Fitting a nanobody to the histidine face of HPr

One histidine defines HPr, the phosphocarrier protein of the bacterial phosphotransferase system, which uses it to relay a phosphoryl group. Our target is HPr from Spirochaetaceae, and our binder is a nanobody set against the surface around that histidine.

The target sequence is MREKTITLTNPKGIHARPSAMILKTAENYQSSIQLIKEGEVADAGDIMAILSLGAMHGDEITIRADGPDEDAAIEHLLEVFARRFDDD

The starting nanobody is EVQLVESGGGLVQPGGSLRLSCAASGFTDDYDIASWVRQAPGKGLEWVSYIFEDFDIKNYADSVKGRFTISRDNSKNTLYLQMNSLRAEDTASYYCARQGEYSPSGFVWGQGTLVTVSS

In silico complex, binder last:
């Protein structure tokens, strides 16, 4: 199991498009992937759970991956967050 | 102003079918998630289905898989829920809810349409 905590930098937070990008990125991996904010846990395969986190610019999010490809999953998701979901 | 108006609810016998519609106005986003949510009498809200067509995503609650189909017609800005093989436990108020890339934060909700499945 791997965990990594980041601070959201995209101005609009995790709304409809970022949540879908997280889901689509996670689908490439065998590992179980979760997003955690202030103790609230969302499965990365569940867009409604992701949106329910209410994650906004400046919030801390922990990315948790558990499985055979957990390292690759974490690195890919960190890159997606760092690019602010390829949003202008 | 974004507005959602549901229609198509009514009284239907078990095993019957209904098609719900949700007409949207004021949505101009290219990326939006659109969904159906229901609330049975005296119960909490349950997400029934959602569609995010730009990412080729559809999902259904286990309780409706194989019986309900979500779709949308972008030329009419309308969301549909085809409900087949209806059961008494499907009795609920059905709401559509949508969230887009550039719309106000959170979901916009309609006022709901009542579906009653009874003999």
């Amino acid at each position: 199991m791997r965990e990594k905590t980041i601070t959201l930098t995209n101005p609009k937070g995790i709304h409809a498009r970022p949540s879908a990008m997280i889901l689509k990125t996670a689908e490439n991996y065998q590992s179980s992937i979760q997003l955690i904010k202030e103790g609230e846990v969302a499965d990365a395969g569940d867009i409604m759970a992701i949106l329910s986190l209410g994650a906004m610019h400046g919030d801390e999010i922990t990315i948790r991956a558990d499985g055979p490809d957990e390292d690759a999953a974490i690195e890919h998701l960190l890159e997606v967050f760092a690019r602010r979901f390829d949003d202008d | 102003e974004v507005q959602l108006v549901e229609s198509g609810g009514g009284l239907v016998q078990p095993g019957g079918s209904l098609r719900l519609s949700c007409a949207a106005s004021g949505f101009t986003d290219d990326y939006d998630i659109a969904s159906w949510v229901r609330q049975a009498p005296g119960k909490g809200l349950e997400w029934v289905s959602y569609i995010f067509e730009d990412f080729d995503i559809k999902n259904y609650a286990d309780s409706v898989k194989g019986r309900f189909t979500i779709s949308r017609d972008n030329s009419k800005n309308t969301l549909y829920l085809q409900m087949n093989s209806l059961r008494a436990e499907d009795t609920a108020s059905y709401y559509c809810a949508r969230q887009g890339e550039y719309s106000p934060s959170g979901f916009v909700w309609g006022q709901g349409t009542l579906v009653t499945v009874s003999s």

Numbering is sequential along each chain, with no antibody scheme. Every structure and outcome here is computed, and none has been confirmed by experiment.

The target's His15 ends a loop that includes Lys12. Next comes a helix bearing Ala16, Arg17, Ala20, Met21 and Lys24, and nearby lies a hydrophobic patch of Ile47, Met48 and Leu51. The nanobody initially covers the helix with Phe52 and Phe55, and the patch with Ile33, Trp47, Tyr50 and Phe107. Each mutant is compared with its parent, the best design so far.

The first mutant combines Phe52 to Met, Phe55 to Met, Ile57 to Trp and Glu101 to Lys, and it ranks worse. No reliable complex emerges. In the parent, the three CDR2 residues cover the target's helix, while Glu101 in CDR3 forms a salt bridge with the target's Arg17. Lysine would put like charges together there, though the reshaped CDR2 could matter just as much.

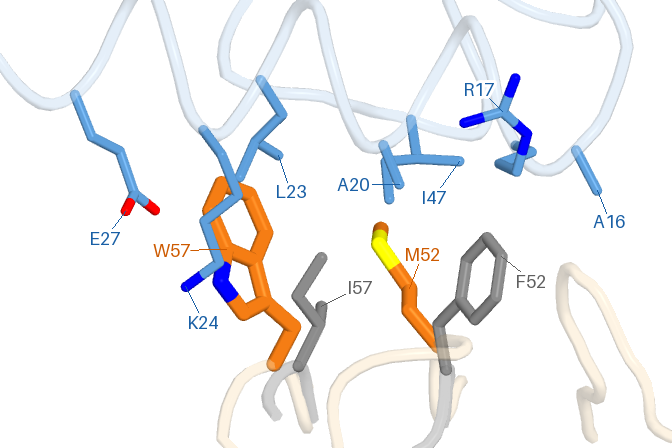
Phe52 to Met and Ile57 to Trp on the parent's pose near the target's Ala20, Lys24 and Ile47, with old side chains gray, new ones orange and target residues blue. These views use one predicted model apiece and draw its polar contacts as dashes; a bond that most other predictions lack is treated as absent in the text.

Tyr50 to Phe, in CDR2, is predicted to impair binding severely. The tyrosine rests on the target's Ile47 and Met48, and without its hydroxyl the model cannot place the nanobody with confidence. Phenylalanine ought to suit such greasy neighbors, so the contacts do not explain the loss.

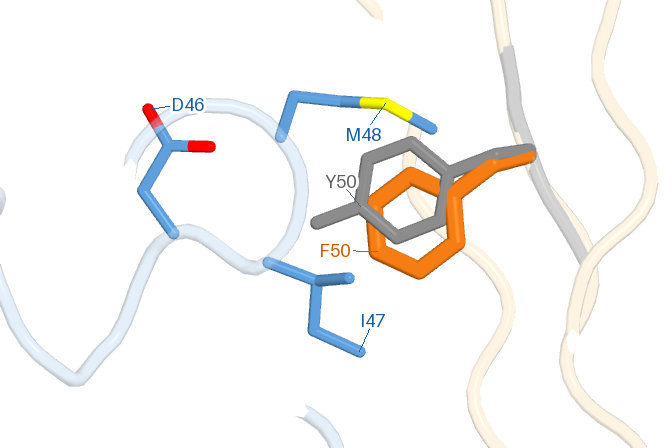
Tyr50 to Phe on the parent's pose, beside the target's Asp46, Ile47 and Met48.

Ser35 to Asp with Phe55 to Arg is disfavored by the calculation. The binding mode becomes uncertain. Ser35 only grazes the target's Met48, a poor neighbor for a charge. Phe55 lies across the target's Arg17, Ala20, Met21 and Lys24, where an arginine might be repelled by the two basic residues.

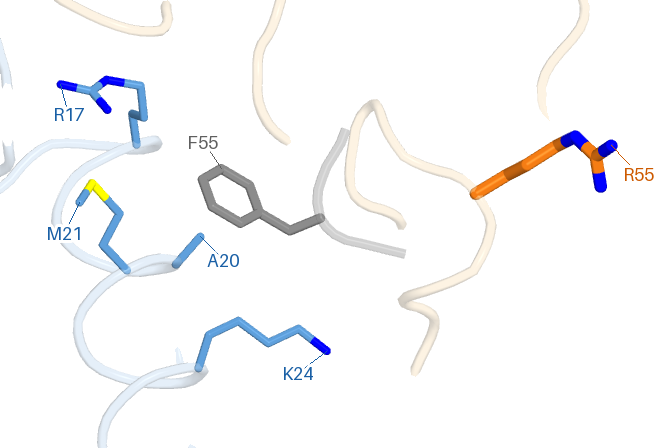
Phe55 to Arg on the parent's pose, among the target's Arg17, Ala20, Met21 and Lys24.

With Phe52 to Gly and Tyr102 to His, the nanobody is expected to be a much weaker binder. It has no dependable pose. Glycine removes the side chain covering the target's Ala16, Arg17 and Ala20 and may loosen CDR2. Tyr102 only brushes the target's Lys12, but its share of the loss cannot be separated.

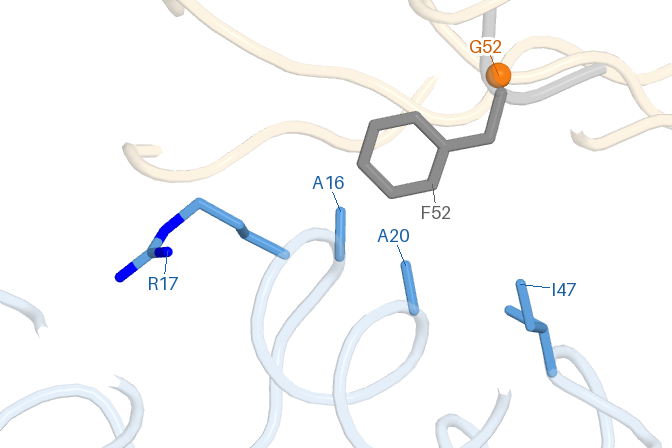
Phe52 to Gly on the parent's pose, facing the target's Ala16, Arg17 and Ala20.

Ser103 to Ala, in CDR3, is predicted to improve binding, and this mutant becomes the parent. Neither side chain holds a steady contact with the target, but the neighboring Pro104 now packs against the target's Lys12. The benefit may be indirect, arising from how the loop settles.

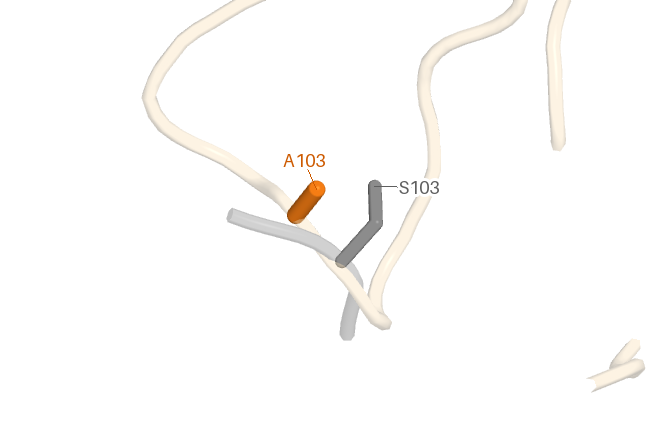
Ser103 to Ala, with no target residue near enough to be drawn.

Tyr31 to Ser, Gln99 to Phe and Pro104 to Tyr together rank better, and all three are carried forward. In CDR3, Gln99's hydrogen bond to the target's Ala16 backbone gives way to a ring packed against its His15 and Leu51. Position 104 moves from the target's Lys12 and His15 to its Met56. In CDR1, Ser31 gives up the tyrosine's contact with the target's Arg17.

The binder's Glu101 also loses its salt bridge to that arginine, now leaning on the target's Lys12 and hydrogen bonding to His15 through the backbone. The new aromatic packing plausibly outweighs the lost polar contacts, though no single mutation can take the credit.

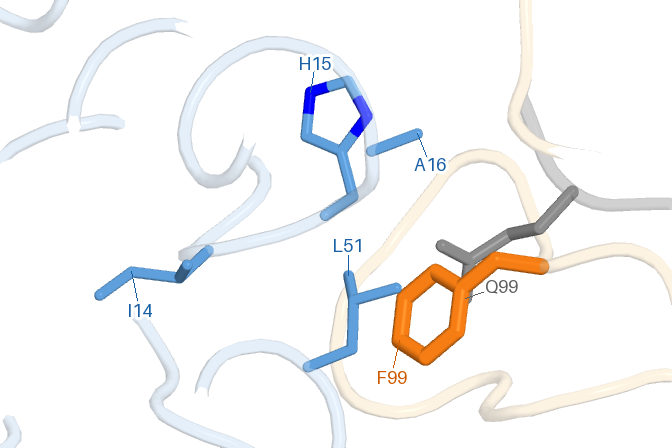
Gln99 to Phe beside the target's Ile14, His15, Ala16 and Leu51.

Combining Ile33 to Leu, Phe52 to Leu, Phe99 to His and Tyr104 to Pro makes the nanobody far less likely to bind, by the model. Ile33 in CDR1 reaches the target's Ala16, Ile47, Met48 and Leu51, whereas leucine keeps only Met48. Leu52 trades the target's Arg17 and Ala20 for Ile47. His99 retains the phenylalanine's partners but is more polar, and Pro104 hardly reaches the target's Met56. Any of these could contribute.

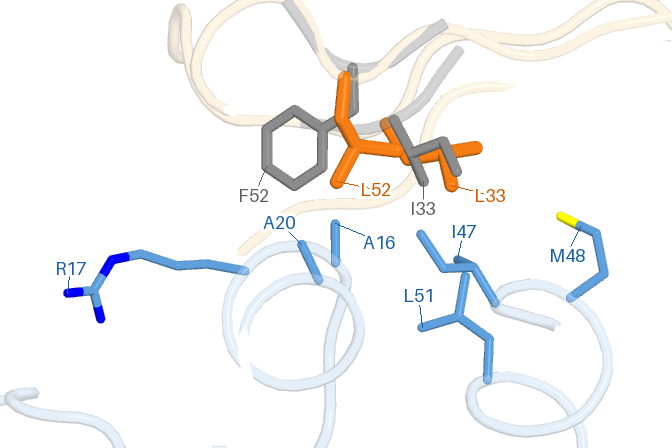
Ile33 to Leu and Phe52 to Leu near the target's Ala16, Ile47, Met48 and Leu51.

A mutant carrying Ile33 to Lys, Tyr102 to Phe and Tyr104 to Ile ranks far worse. The model finds no convincing way to dock it. Lysine would push a charge into the target's hydrophobic patch, which is a likely cost. The other two mutations alter the rings resting on the target's Lys12 and Met56.

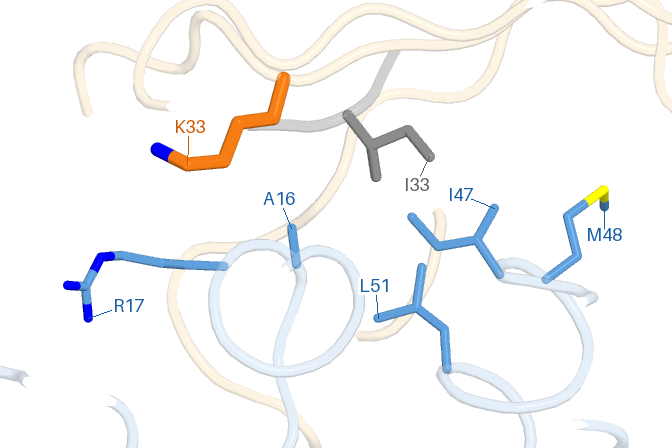
Ile33 to Lys on the parent's pose, by the target's Ala16, Ile47, Met48 and Leu51.

The calculation strongly disfavors Ile33 to Arg, Tyr50 to Leu, Tyr102 to Phe and Phe107 to Ser as a set. The nanobody shifts on the target. Arg33 merely skims the target's Ala16, and Ser107 in CDR3 abandons its Met48 and Leu51. Leu50 still meets the target's Ile47 and Met48, while position 102 swings from Lys12 to His15 and Met56. The binder's Glu101 loses its contacts with the histidine loop. Stripping two hydrophobic side chains from the patch probably outweighs the fresh contacts.

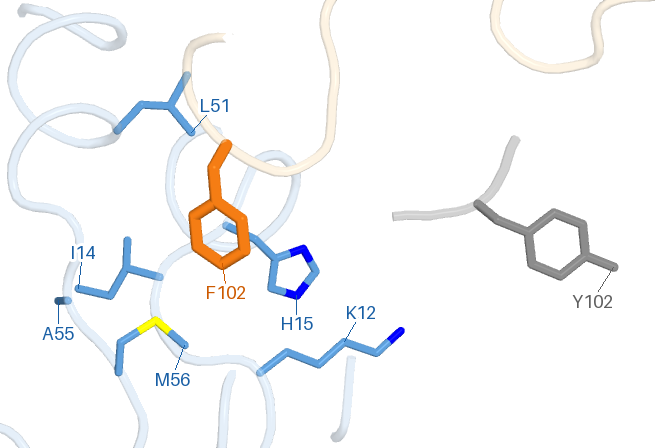
Tyr102 to Phe, with the parent laid onto the new pose, near the target's Lys12, His15 and Met56.

Ser35 to Ile, Phe99 to Leu and Phe107 to Ile are together predicted to impair binding greatly. Ile35 gains packing on the target's Met48, but Leu99 keeps only Leu51, losing His15, and Ile107 makes no lasting contact. The binder's Glu101 and Ala103 also lose their backbone hydrogen bonds to the target's His15 and Lys12. Hydrophobicity alone seems insufficient here, and the reach of the rings may help seat CDR3.

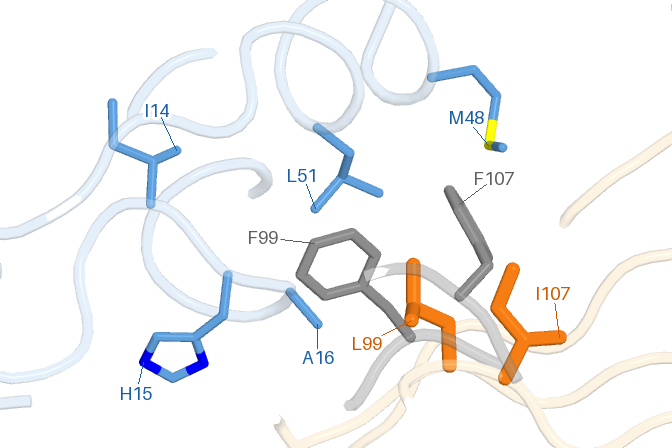
Phe99 to Leu and Phe107 to Ile beside the target's His15, Met48 and Leu51.

Tyr50 to Phe, Phe52 to Asp, Tyr102 to Thr and Phe107 to Leu yield what is expected to be a far weaker binder. No trustworthy pose remains. The set includes the position 50 mutation already disfavored alone, puts a charge against the target's Ala16 and Ala20, and removes rings from its Lys12 and Met48.

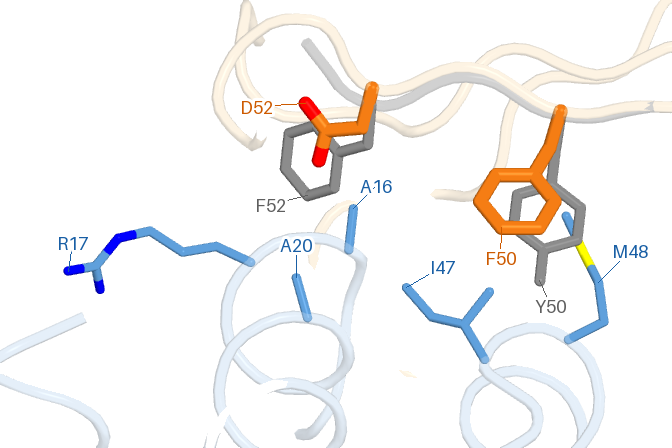
Tyr50 to Phe and Phe52 to Asp on the parent's pose, near the target's Ala16, Ala20, Ile47 and Met48.

Ile33 to Leu with Phe52 to Val is favored by the calculation, giving a new parent. Leu33 again keeps only the target's Met48, and Val52 just grazes its Ala20 and Ile47. The binder's Ser31 now packs on the target's Arg17 and Ile57 on its Ile47, while Phe107 loses Leu51. A smaller residue at 52 might let its neighbors settle closer, but the contacts do not clearly explain the gain. Evidently position 52 needs no ring, and Leu33 is acceptable in this company.

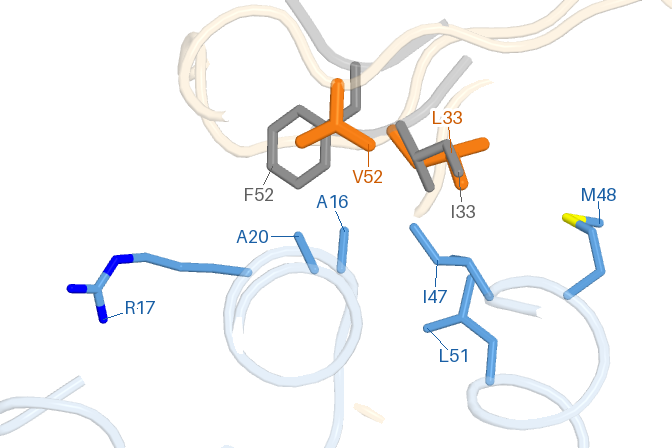
Ile33 to Leu and Phe52 to Val facing the target's Ala16, Ala20, Ile47 and Met48.

Leu33 to Asn, Phe55 to Arg, Phe99 to Gly and Ala103 to Gly rank much worse in combination. The predicted complex is unreliable. Polar groups replace hydrophobic ones against the target's Met48 and helix, and the ring on its His15 disappears. In this parent Ala103 packs on the target's Gly13 and Ile14, a fit that glycine could loosen.

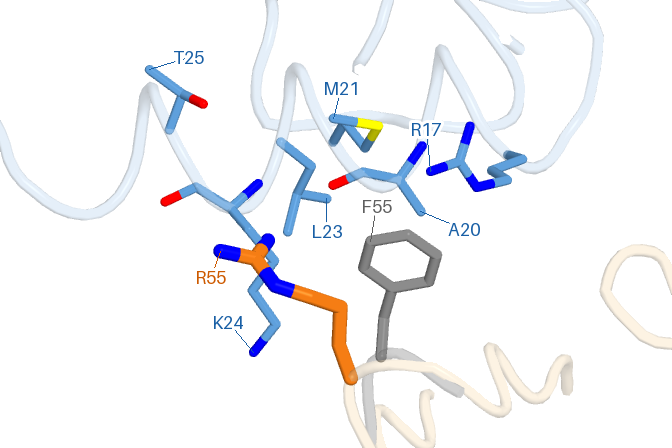
Phe55 to Arg on the parent's pose, beside the target's Arg17, Ala20, Met21 and Lys24.

Given Tyr50 to Leu, Tyr102 to Trp and Ala103 to Gly, the nanobody is much less likely to bind, by the model. Its placement is left unresolved. The mutant loses the tyrosine on the target's Met48, enlarges the ring on its Lys12, and makes CDR3 more flexible just where it hydrogen bonds to that lysine's backbone. Which matters most is unclear.

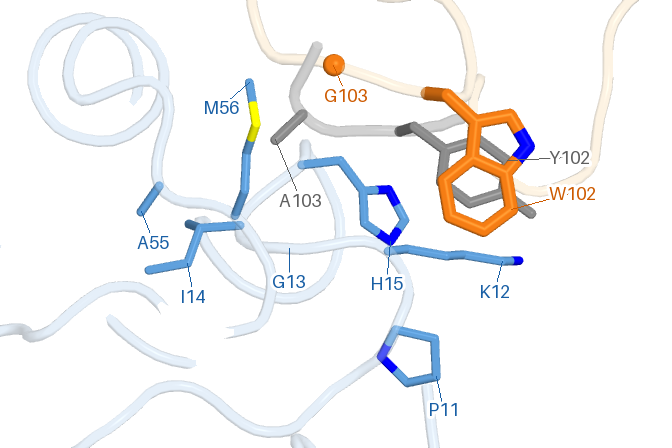
Ala103 to Gly and Tyr102 to Trp on the parent's pose, along the target's Lys12, Gly13 and Ile14.

Leu33 to Trp, Ile57 to Trp, Phe99 to Val and Ala103 to Ile are heavily disfavored by the calculation. The model settles on no clear pose. The tryptophans may crowd the target's Met48 and Ile47, and isoleucine may be too bulky against its Gly13 and Ile14. Valine, meanwhile, offers less reach toward the target's His15 and Leu51.

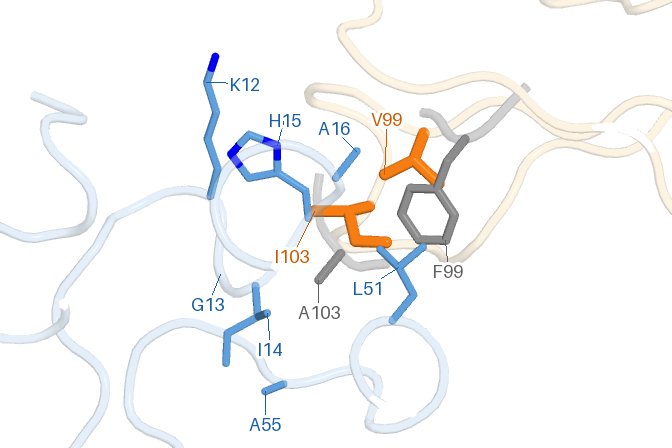
Ala103 to Ile and Phe99 to Val on the parent's pose, near the target's Gly13, Ile14, His15 and Leu51.

Thr28 to Ile, Asp30 to Gly, Ala34 to Met and Asp56 to Gly are predicted to improve binding, and all four join the parent. The three CDR1 positions make no steady target contact before or after. In CDR2, Gly56 drops a glancing contact with the target's Lys24, and Ile57 loses the target's Ile47. The contacts do not account for the gain, which might reflect loop shape or the removal of two negative charges.

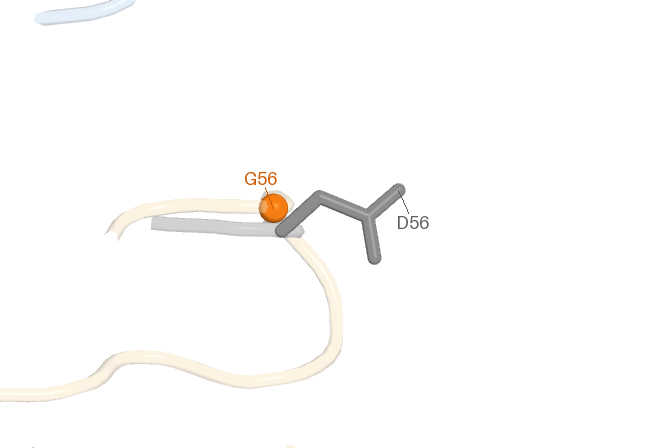
Asp56 to Gly, with no target residue close enough to appear.

Tyr50 to His, Glu101 to Asp, Tyr102 to Ser and Ala103 to Asp produce a mutant that ranks far worse. It cannot be docked with confidence. Glu101 now forms a salt bridge with the target's Lys12, which the shorter aspartate may struggle to keep. Serine removes the ring from that lysine, Asp103 brings a charge against the target's Gly13 and Ile14, and His50 is more polar against its hydrophobic patch.

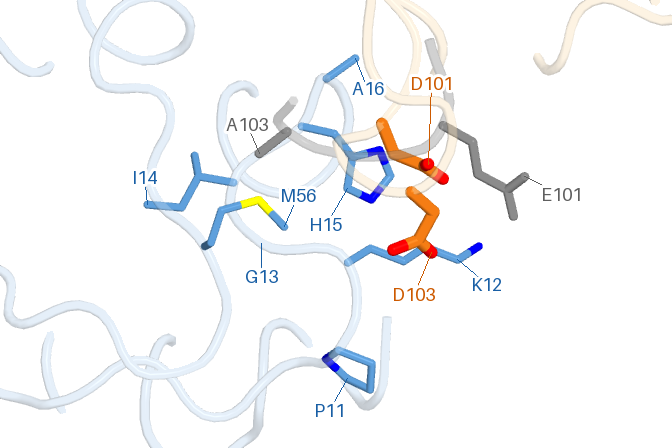
Ala103 to Asp and Glu101 to Asp on the parent's pose, beside the target's Lys12, Gly13, Ile14 and His15.

The best design is therefore the current parent, with Ile28, Gly30, Ser31, Leu33, Met34, Val52, Gly56, Phe99, Ala103 and Tyr104. It ranks far better than the start, and its predicted interface is confident.

Its sequence is EVQLVESGGGLVQPGGSLRLSCAASGFIDGSDLMSWVRQAPGKGLEWVSYIVEDFGIKNYADSVKGRFTISRDNSKNTLYLQMNSLRAEDTASYYCARFGEYAYSGFVWGQGTLVTVSS

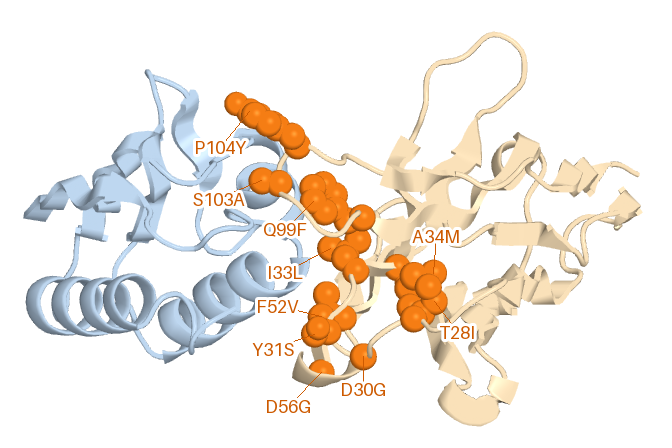
The whole final complex, with the target pale blue, the binder pale orange and side chains that differ from the start as orange spheres.

On this target, the predictions favor hydrophobic cover for Ile47 and Met48, supplied by the binder's Leu33, Trp47, Tyr50 and Phe107. Tyr50 has the most direct support, since losing its hydroxyl alone is heavily penalized. Along the target's helix, they favor the binder's Phe55 and Ile57, with room for a modest hydrophobic residue at 52. Around the histidine loop, they favor a CDR3 with Phe99 on the target's His15 and Leu51, Glu101 and Tyr102 on its Lys12, a small Ala103 against its Gly13 and Ile14, and Tyr104 on its Met56.

The calculations argue against charged or very bulky residues at binder positions 33 and 103, arginine at 55, tryptophan at 57, and smaller replacements for the rings at 99 and 107. These warnings come from mutations made in groups, so each is an inference about what the target prefers.